Biochemist: The site on this bacterial N-acetyltransferase domain-containing protein poses a mixed problem. One helix offers greasy Leu40, Leu41 and Leu48, but acidic Glu44 and Asp47 sit among them, with Lys51 close by. Alongside runs the chain's start, a loop leading into a strand at Leu9, where much of what is on offer is backbone. A binder has to satisfy grease, charge and backbone at once. The binder here is a nanobody, and both chains are numbered sequentially as shown.

Target: MKSSKLKSLSRISTRSVYSGVAEVSIYIKQTERNKGIGKLLMSELIDLSEKNGFWTLQAGIFPENISSLKLHIKFGFREVGRREKLGKMNDQWRDDLLLERRSKLFN

Starting nanobody: QVQLVESGGGLVQPGGRLRLSCAASGFTSDIILMQWYRQSPGTERELVAAILIRRDVTDYGDSVKGRFTISRDNAKTTVYLEMNSLKPEDTATYYCSALEPFREYWGRGTQVTVSS

Predicted complex (target, then binder):
């Protein structure tokens, strides 16, 4: 059961030291038939994040979501870690893959 | 105040057509994506169509591809859903959503009923 809720960027903290860190979420309830809109949306979000001063983007992905994982890796996210049973969905525990992208525009 | 207002719903016979509109107002930053969703009682909300506002790139749910078209006006303040060859299965409340970088907004919905 997939959420149709779409939130593209969320700040991860109110602390000023993390003001440039946001979580990215792309929820497109789609078949694999039009993969181009997901790519273009990701590109758009990365560009806007950098224009708004975000030096790091984070994403949490279920390990089973291979297409989302491939999309994030394609756009320069790296796997930071696997968080065991972080989520609970339909009374089943779900691992979360933490991915992170460090912008090269902020040095 | 940010608002999304859907209109154009109604009762139509099978095989008919309708055009839905979603008027956006009060936004202070660029809208990235606008979408149409639908929901029938007892079912989950289903993606119908999406448009990347700046690039004018569209995508559709499998059940409506070839029959529905999403578009936007030149001022980028209104998004349309042109619905052709309507079926009883298209009966639902249709919701518009708009995505800014940090917020998602939803309209209140407009009812579409396809029935003899």
């Amino acid at each position: 059961m997939k959420s149709s809720k779409l939130k593209s960027l969320s700040r991860i903290s109110t602390r000023s030291v993390y003001s440039g860190v946001a979580e990215v979420s792309i929820y497109i309830k789609q078949t694999e038939r039009n993969k181009g809109i997901g790519k273009l949306l990701m590109s758009e979000l990365i560009d806007l994040s950098e224009k708004n001063g975000f030096w790091t983007l984070q994403a949490g992905i279920f390990p089973e979501n291979i297409s989302s994982l491939k999309l994030h890796i394609k756009f320069g996210f790296r796997e930071v870690g696997r968080r065991e049973k972080l989520g609970k969905m339909n009374d089943q525990w779900r691992d979360d893959l933490l991915l992170e992208r460090r912008s090269k525009l902020f040095n | 105040q940010v608002q999304l207002v859907e209109s154009g719903g109604g009762l139509v016979q099978p095989g008919g057509r309708l055009r839905l509109s979603c008027a956006a107002s009060g936004f202070t930053s660029d809208i990235i994506l606008m979408q149409w969703y639908r929901q029938s009682p007892g079912t989950e909300r289903e993606l119908v169509a999406a448009i990347l506002i700046r690039r004018d790139v569209t995508d559709y749910g499998d059940s409506v591809k070839g029959r529905f078209t999403i578009s936007r006006d030149n001022a980028k303040t209104t998004v349309y859903l042109e619905m052709n060859s309507l079926k009883p299965e298209d009966t639902a409340t249709y919701y518009c959503s708009a995505l800014e970088p940090f917020r998602e907004y939803w309209g209140r919905g407009t009812q579409v009923t396809v029935s003899s």

How does the starting design meet that surface?

Structural biologist: In the model, CDR2 covers the helix: the binder's Leu52 sits on target Ile37, Leu40 and Leu41, while its Arg54 and Arg55 form salt bridges with target Glu44. CDR3 runs along the loop and strand, where Glu100 and Pro101 pair with the backbone and Phe102 rests on Leu9 and Phe54. Nobody has measured binding here; the structures and the effects of every swap are a prediction model's output.

Biochemist: Start at the edge of CDR2, with T58I/D59R. Asp59 hydrogen-bonds to target Asn34 and touches Ile37, and Thr58 only grazes those two. What happens?

Structural biologist: With T58I/D59R, predicted binding is reduced. The model no longer settles on a pose it trusts, so the new contacts can't be read. Arg59 reverses the charge of a side chain that had a polar partner, which may be the trouble, but the two swaps aren't separated. The start remains the best design so far.

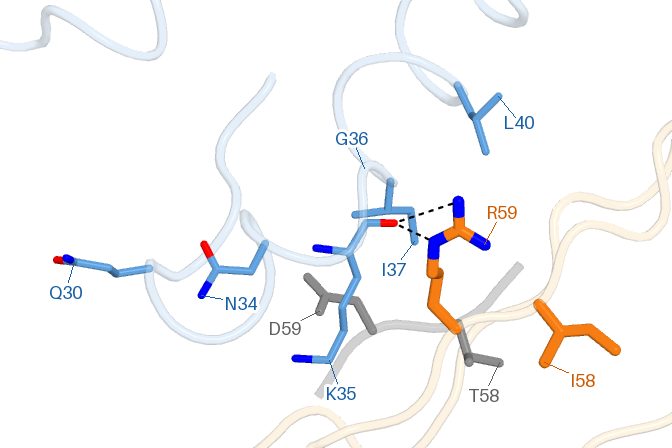
Close-up of T58I/D59R, with the old side chains in gray, the new ones in orange and target residues including Asn34, Ile37 and Leu40 in blue. Here and below, any dashes link polar atoms that lie close in one sampled model; the text follows the consensus of the predictions, so the two can differ.

Biochemist: Now CDR3, with E100Q/E104L. Glu100 makes a backbone hydrogen bond to target Ser8, and the side chain of Glu104 hydrogen-bonds to the backbone of Leu6.

Structural biologist: Predicted binding is essentially unchanged by E100Q/E104L, so the mutant isn't carried forward. Gln100 loses its steady contact, while Leu104 swaps a hydrogen bond for nonpolar contact with Leu6. Perhaps a loss and a gain cancel, though the pair can't show that.

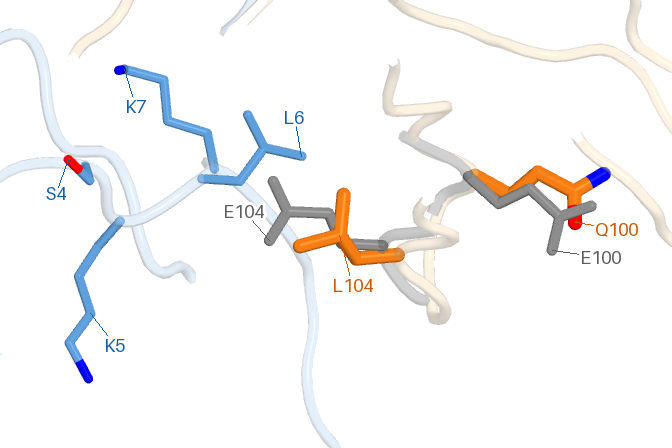
Close-up of E100Q/E104L beside target residues Ser4, Lys5, Leu6 and Lys7.

Biochemist: L33I/R54Q touches two loops. Leu33 in CDR1 sits against target Leu6, and Arg54 in CDR2 pairs with Glu44.

Structural biologist: The L33I/R54Q mutant is predicted to diminish binding, again without a dependable pose. Gln54 is neutral and can't form the salt bridge with Glu44, a plausible reason, but Ile33 may contribute too. The start still stands.

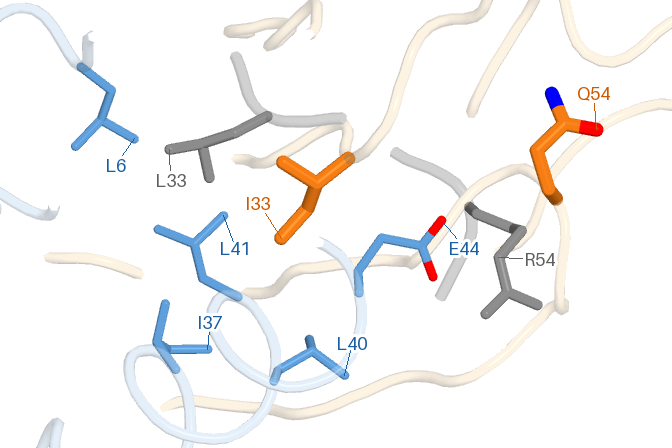
Close-up of L33I/R54Q near target residues Leu6, Leu40, Leu41 and Glu44.

Biochemist: And L33M/F102S? Same Leu33, plus the CDR3 phenylalanine that lies on target Leu9 and Phe54.

Structural biologist: L33M/F102S also gives reduced predicted binding, and no reliable pose comes with it. Serine is too small and polar to replace an aromatic ring between two nonpolar residues, so F102S is a reasonable suspect, not a proven one. Nothing is carried forward.

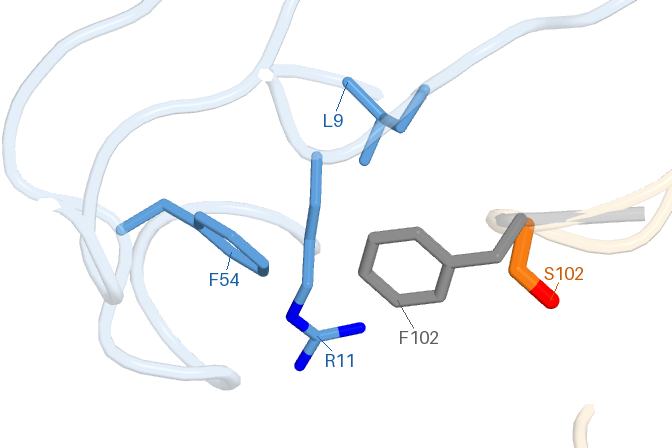
Close-up of F102S, laid onto the earlier design's pose, with target residues Leu9, Arg11 and Phe54.

Biochemist: Next is I32L/E104N. Ile32 in CDR1 touches target Glu44 and Leu48, and Glu104 is back to its hydrogen bond with the Leu6 backbone.

Structural biologist: Predicted binding is improved with I32L/E104N, which becomes the best design so far. Leu32 now contacts Leu45 and Leu48, and Asn104 keeps the side-chain hydrogen bond to Leu6's backbone without the negative charge. Arg55 loses its contact with Leu40, so the contacts don't clearly explain the gain.

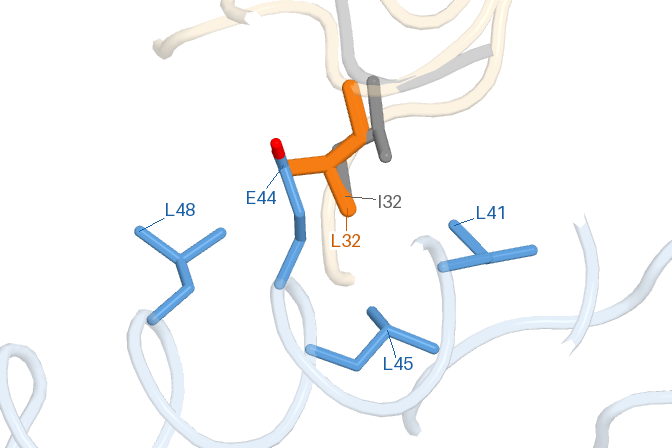
Close-up of I32L against target residues Leu41, Glu44, Leu45 and Leu48.

Biochemist: Take P101N alone. Pro101, in CDR3, has backbone hydrogen bonds to target Ser8 and Leu9 and touches Leu48.

Structural biologist: The P101N mutant is predicted to diminish binding, and its pose can't be trusted. Asparagine puts a polar side chain where proline met a leucine, which may cost nonpolar contact. Pro101 stays.

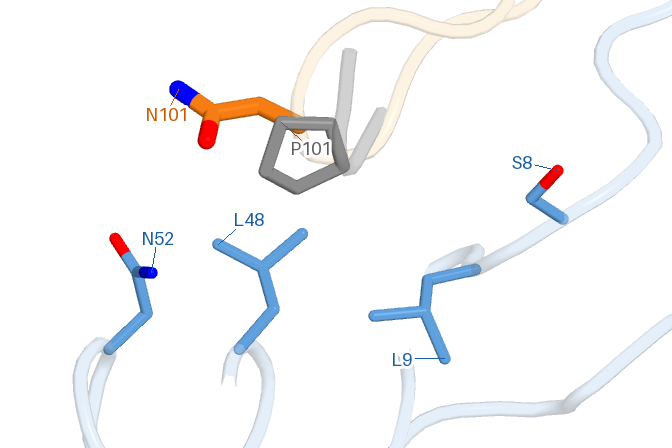
Close-up of P101N with target residues Ser8, Leu9, Leu48 and Asn52.

Biochemist: Then R55Y, also a single swap, at the CDR2 arginine paired with target Glu44.

Structural biologist: R55Y leaves predicted binding reduced, with no settled pose. Tyrosine carries no positive charge to answer Glu44, the likeliest reason. Arg55 is kept.

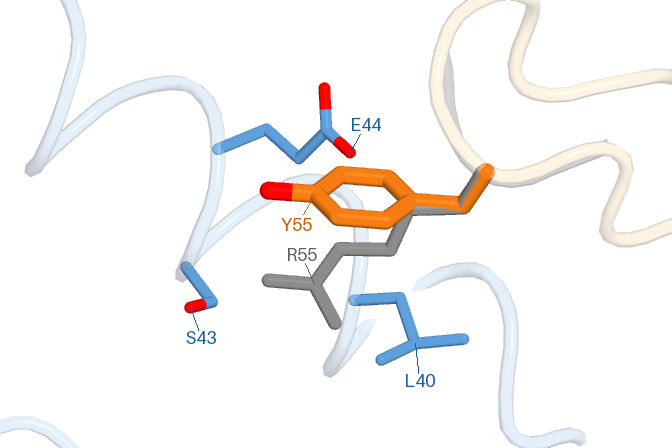
Close-up of R55Y, laid onto the earlier design's pose, with target residues Leu40, Ser43 and Glu44.

Biochemist: Back to position 101, this time with P101L.

Structural biologist: P101L is predicted to boost binding, and it becomes the best design so far. Leu101 keeps both backbone hydrogen bonds and touches Leu9, Leu48 and Asn52, where proline reached only Leu48. A larger nonpolar side chain probably fills this spot better. Around it, Leu32 regains Glu44, Arg54 touches Leu48 and Phe102 touches Arg11.

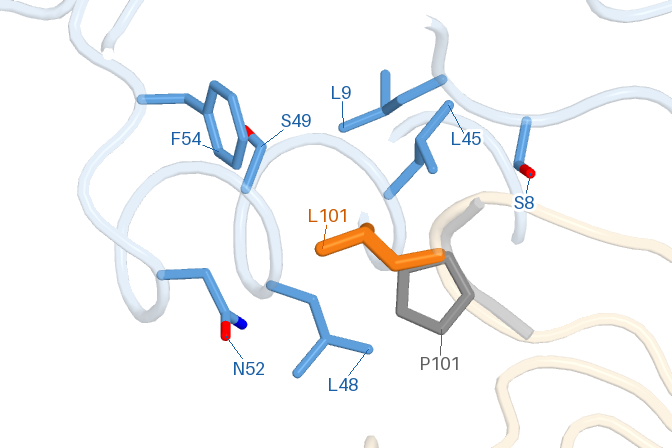
Close-up of P101L among target residues Ser8, Leu9, Leu48 and Asn52.

Biochemist: D30P/E100D comes next. Asp30, in CDR1, lies on target Leu48; Glu100 holds its backbone hydrogen bond to Ser8.

Structural biologist: With D30P/E100D, predicted binding is improved again, and both swaps are carried forward. Pro30 still contacts Leu48 and Asp100 still bonds to Ser8 through its backbone. Nonpolar proline may suit Leu48 better than a charged group did, but the pair hides which swap matters. Leu32 gains Leu41, while Asp59 loses Ile37 and Phe102 loses Arg11.

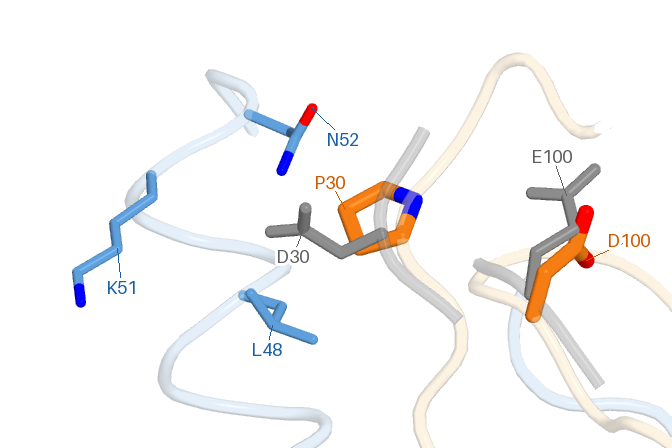
Close-up of D30P/E100D near target residues Leu48, Lys51 and Asn52.

Biochemist: What about V57D/N104L? Val57 in CDR2 touches target Leu40, and Asn104 now touches Leu6.

Structural biologist: V57D/N104L is predicted to boost binding, making it the best design so far. Leu104 pairs backbone to backbone with Leu6 and contacts both Leu6 and Tyr27, so a nonpolar side chain seems to fit here. Leucine brought no net change earlier, but it came with E100Q and in a different setting. Asp57 still touches Leu40, which doesn't show whether it helps. The pose also shifts: binder Gln35 now hydrogen-bonds to Tyr27, Leu99 touches Tyr27, and Asp59 returns to Ile37.

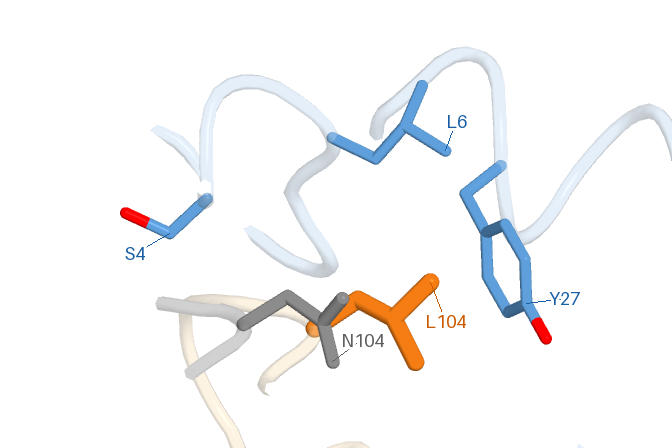
Close-up of N104L with target residues Ser4, Leu6 and Tyr27.

Biochemist: I51L/F102Y is a subtle pair. Ile51 in CDR2 only skims target Ile37, while Phe102 pairs with the Ser8 backbone and lies on Leu9 and Phe54.

Structural biologist: Predicted binding is reduced by I51L/F102Y. Tyr102 still covers Leu9 and Phe54, but the backbone bond to Ser8 goes, as do Gln35's bond to Tyr27 and Leu99's contacts with Ser8 and Tyr27. Tyrosine's added hydroxyl may fit poorly in a nonpolar spot, although I51L is mixed in. Phe102 and Ile51 remain.

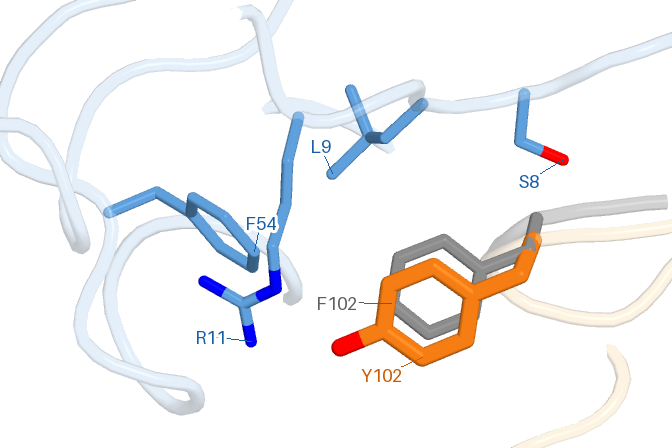
Close-up of F102Y with target residues Ser8, Leu9, Arg11 and Phe54.

Biochemist: L33I returns, now with L99R. Leu33 currently touches target Leu41, and Leu99, in CDR3, touches Ser8, Tyr27 and Leu41.

Structural biologist: The L33I/L99R mutant is predicted to diminish binding. Ile33 keeps Leu41, whereas Arg99 gains a hydrogen bond to Ser8 but gives up Tyr27 and Leu41. Trading nonpolar contact for charge may be a poor bargain here. Gln35's bond to Tyr27 and Leu101's to Ser8 also disappear, and the previous design is retained.

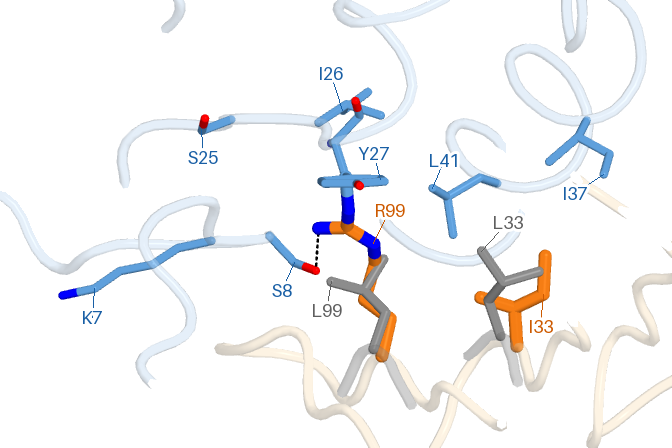
Close-up of L33I/L99R near target residues Ser8, Tyr27, Ile37 and Leu41.

Biochemist: P30D/R54F puts aspartate back at position 30 and replaces Arg54, which now pairs with both Glu44 and Asp47 despite having Lys51 nearby.

Structural biologist: P30D/R54F lowers predicted binding. Asp30 gains a salt bridge with Lys51 and keeps Leu48, but Phe54 loses both acidic partners and merely skims Glu44. An uncharged ring can't replace those salt bridges, which probably outweighs the one gained. Pro30 and Arg54 stay.

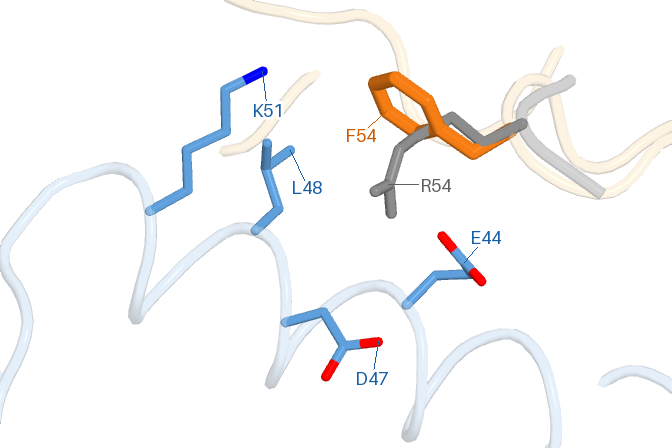
Close-up of R54F with target residues Glu44, Asp47, Leu48 and Lys51.

Biochemist: D100Q stands alone. Asp100 contacts the target through its backbone bond to Ser8.

Structural biologist: D100Q causes a large drop in predicted binding. Gln100 keeps that same backbone bond, so its direct contact doesn't explain the result. The pose shifts, and Leu32 loses Leu41 and Leu45 while Gln35 loses Tyr27. Why losing the charge would do this is unclear. Asp100 is kept.

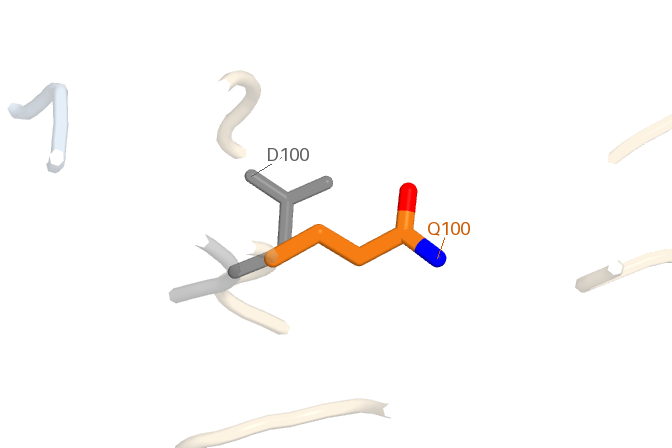
Close-up of D100Q, where no target residue is close enough to be drawn.

Biochemist: L52E/T58M goes to the middle of CDR2, where Leu52 lies on target Ile37, Leu40 and Leu41.

Structural biologist: Predicted binding is greatly reduced by L52E/T58M, and the model offers no trustworthy pose. Glu52 would place a negative charge among nonpolar residues, with target Glu44 nearby, a likely reason even though T58M came along. Leu52 stays.

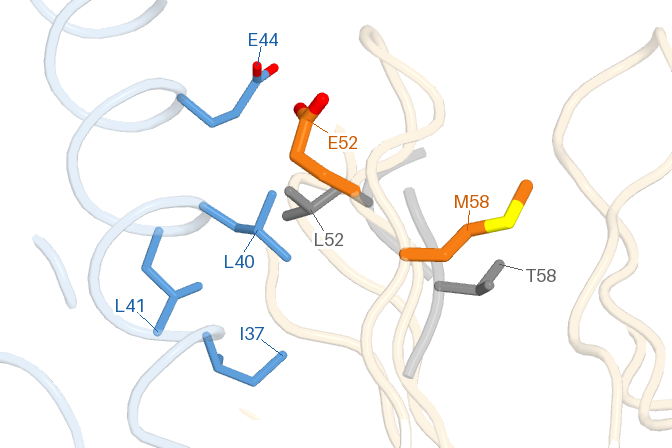
Close-up of L52E/T58M with target residues Ile37, Leu40, Leu41 and Glu44.

Biochemist: And Q35N/R103G? Gln35 in CDR1 hydrogen-bonds to target Tyr27, and Arg103 in CDR3 lies against Lys7.

Structural biologist: Q35N/R103G is predicted to diminish binding strongly. Asn35 has no steady contact, perhaps because its side chain is shorter, and Gly103 has no side chain to cover Lys7. The pose moves too: Arg54 loses Asp47 and Leu48, and Asp59 loses Ile37. The damage can't be divided between the swaps, and neither is kept.

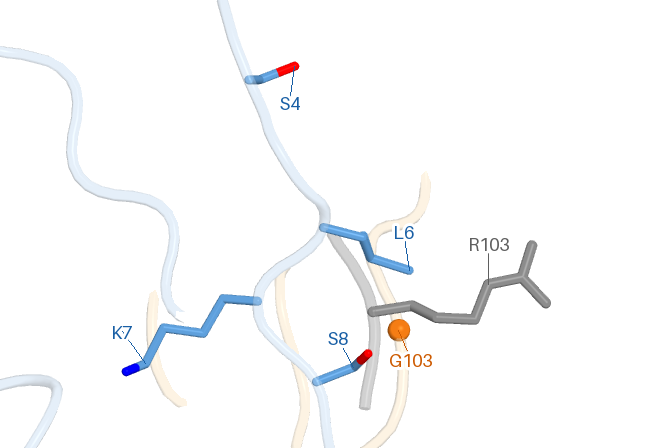
Close-up of R103G near target residues Ser4, Leu6, Lys7 and Ser8.

Biochemist: So which design finishes as the overall best?

Structural biologist: The V57D/N104L mutant, which also carries I32L, P101L, D30P and E100D. Its predicted binding is far better than the start's, though the modelled interface earns only moderate confidence.

Final nanobody: QVQLVESGGGLVQPGGRLRLSCAASGFTSPILLMQWYRQSPGTERELVAAILIRRDDTDYGDSVKGRFTISRDNAKTTVYLEMNSLKPEDTATYYCSALDLFRLYWGRGTQVTVSS

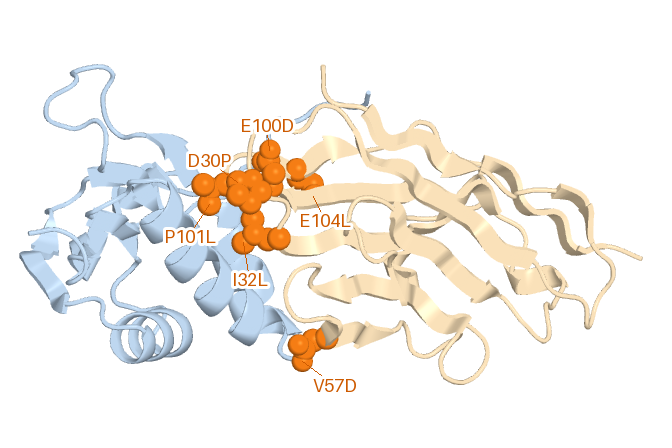
The whole final complex, with the target in pale blue, the binder in pale orange and the side chains that differ from the start as orange spheres.

Biochemist: What, then, does this target want from a binder?

Structural biologist: The predictions favor nonpolar side chains over the helix's leucines. Position 101 gives the clearest lesson: leucine beats proline, and asparagine does worse than proline. Leu52 looks central, since the pair that put glutamate there fell far. Leu32 and Pro30 fit the same pattern, but each arrived with a partner.

Between those leucines, the target's acids call for arginine. R55Y alone lowers predicted binding, and both pairs that removed Arg54 did too, so neutral replacements there are best avoided.

Along the loop and strand, the predictions favor keeping the backbone pairing and adding grease beside it: Phe102 on Leu9 and Phe54, Leu99 and Leu104 by Tyr27. Serine or tyrosine at 102 and arginine at 99 all came in losing pairs. Leucine at 104 helped in one pair and was neutral in another, so its value may depend on its surroundings.

Keep Asp100, where glutamine alone is very costly for reasons the contacts don't reveal. Gln35, Arg103 and Asp59 also look worth keeping, with less certainty, because they were only changed in pairs. Asp57 belongs to the best design, but its own contribution remains unknown.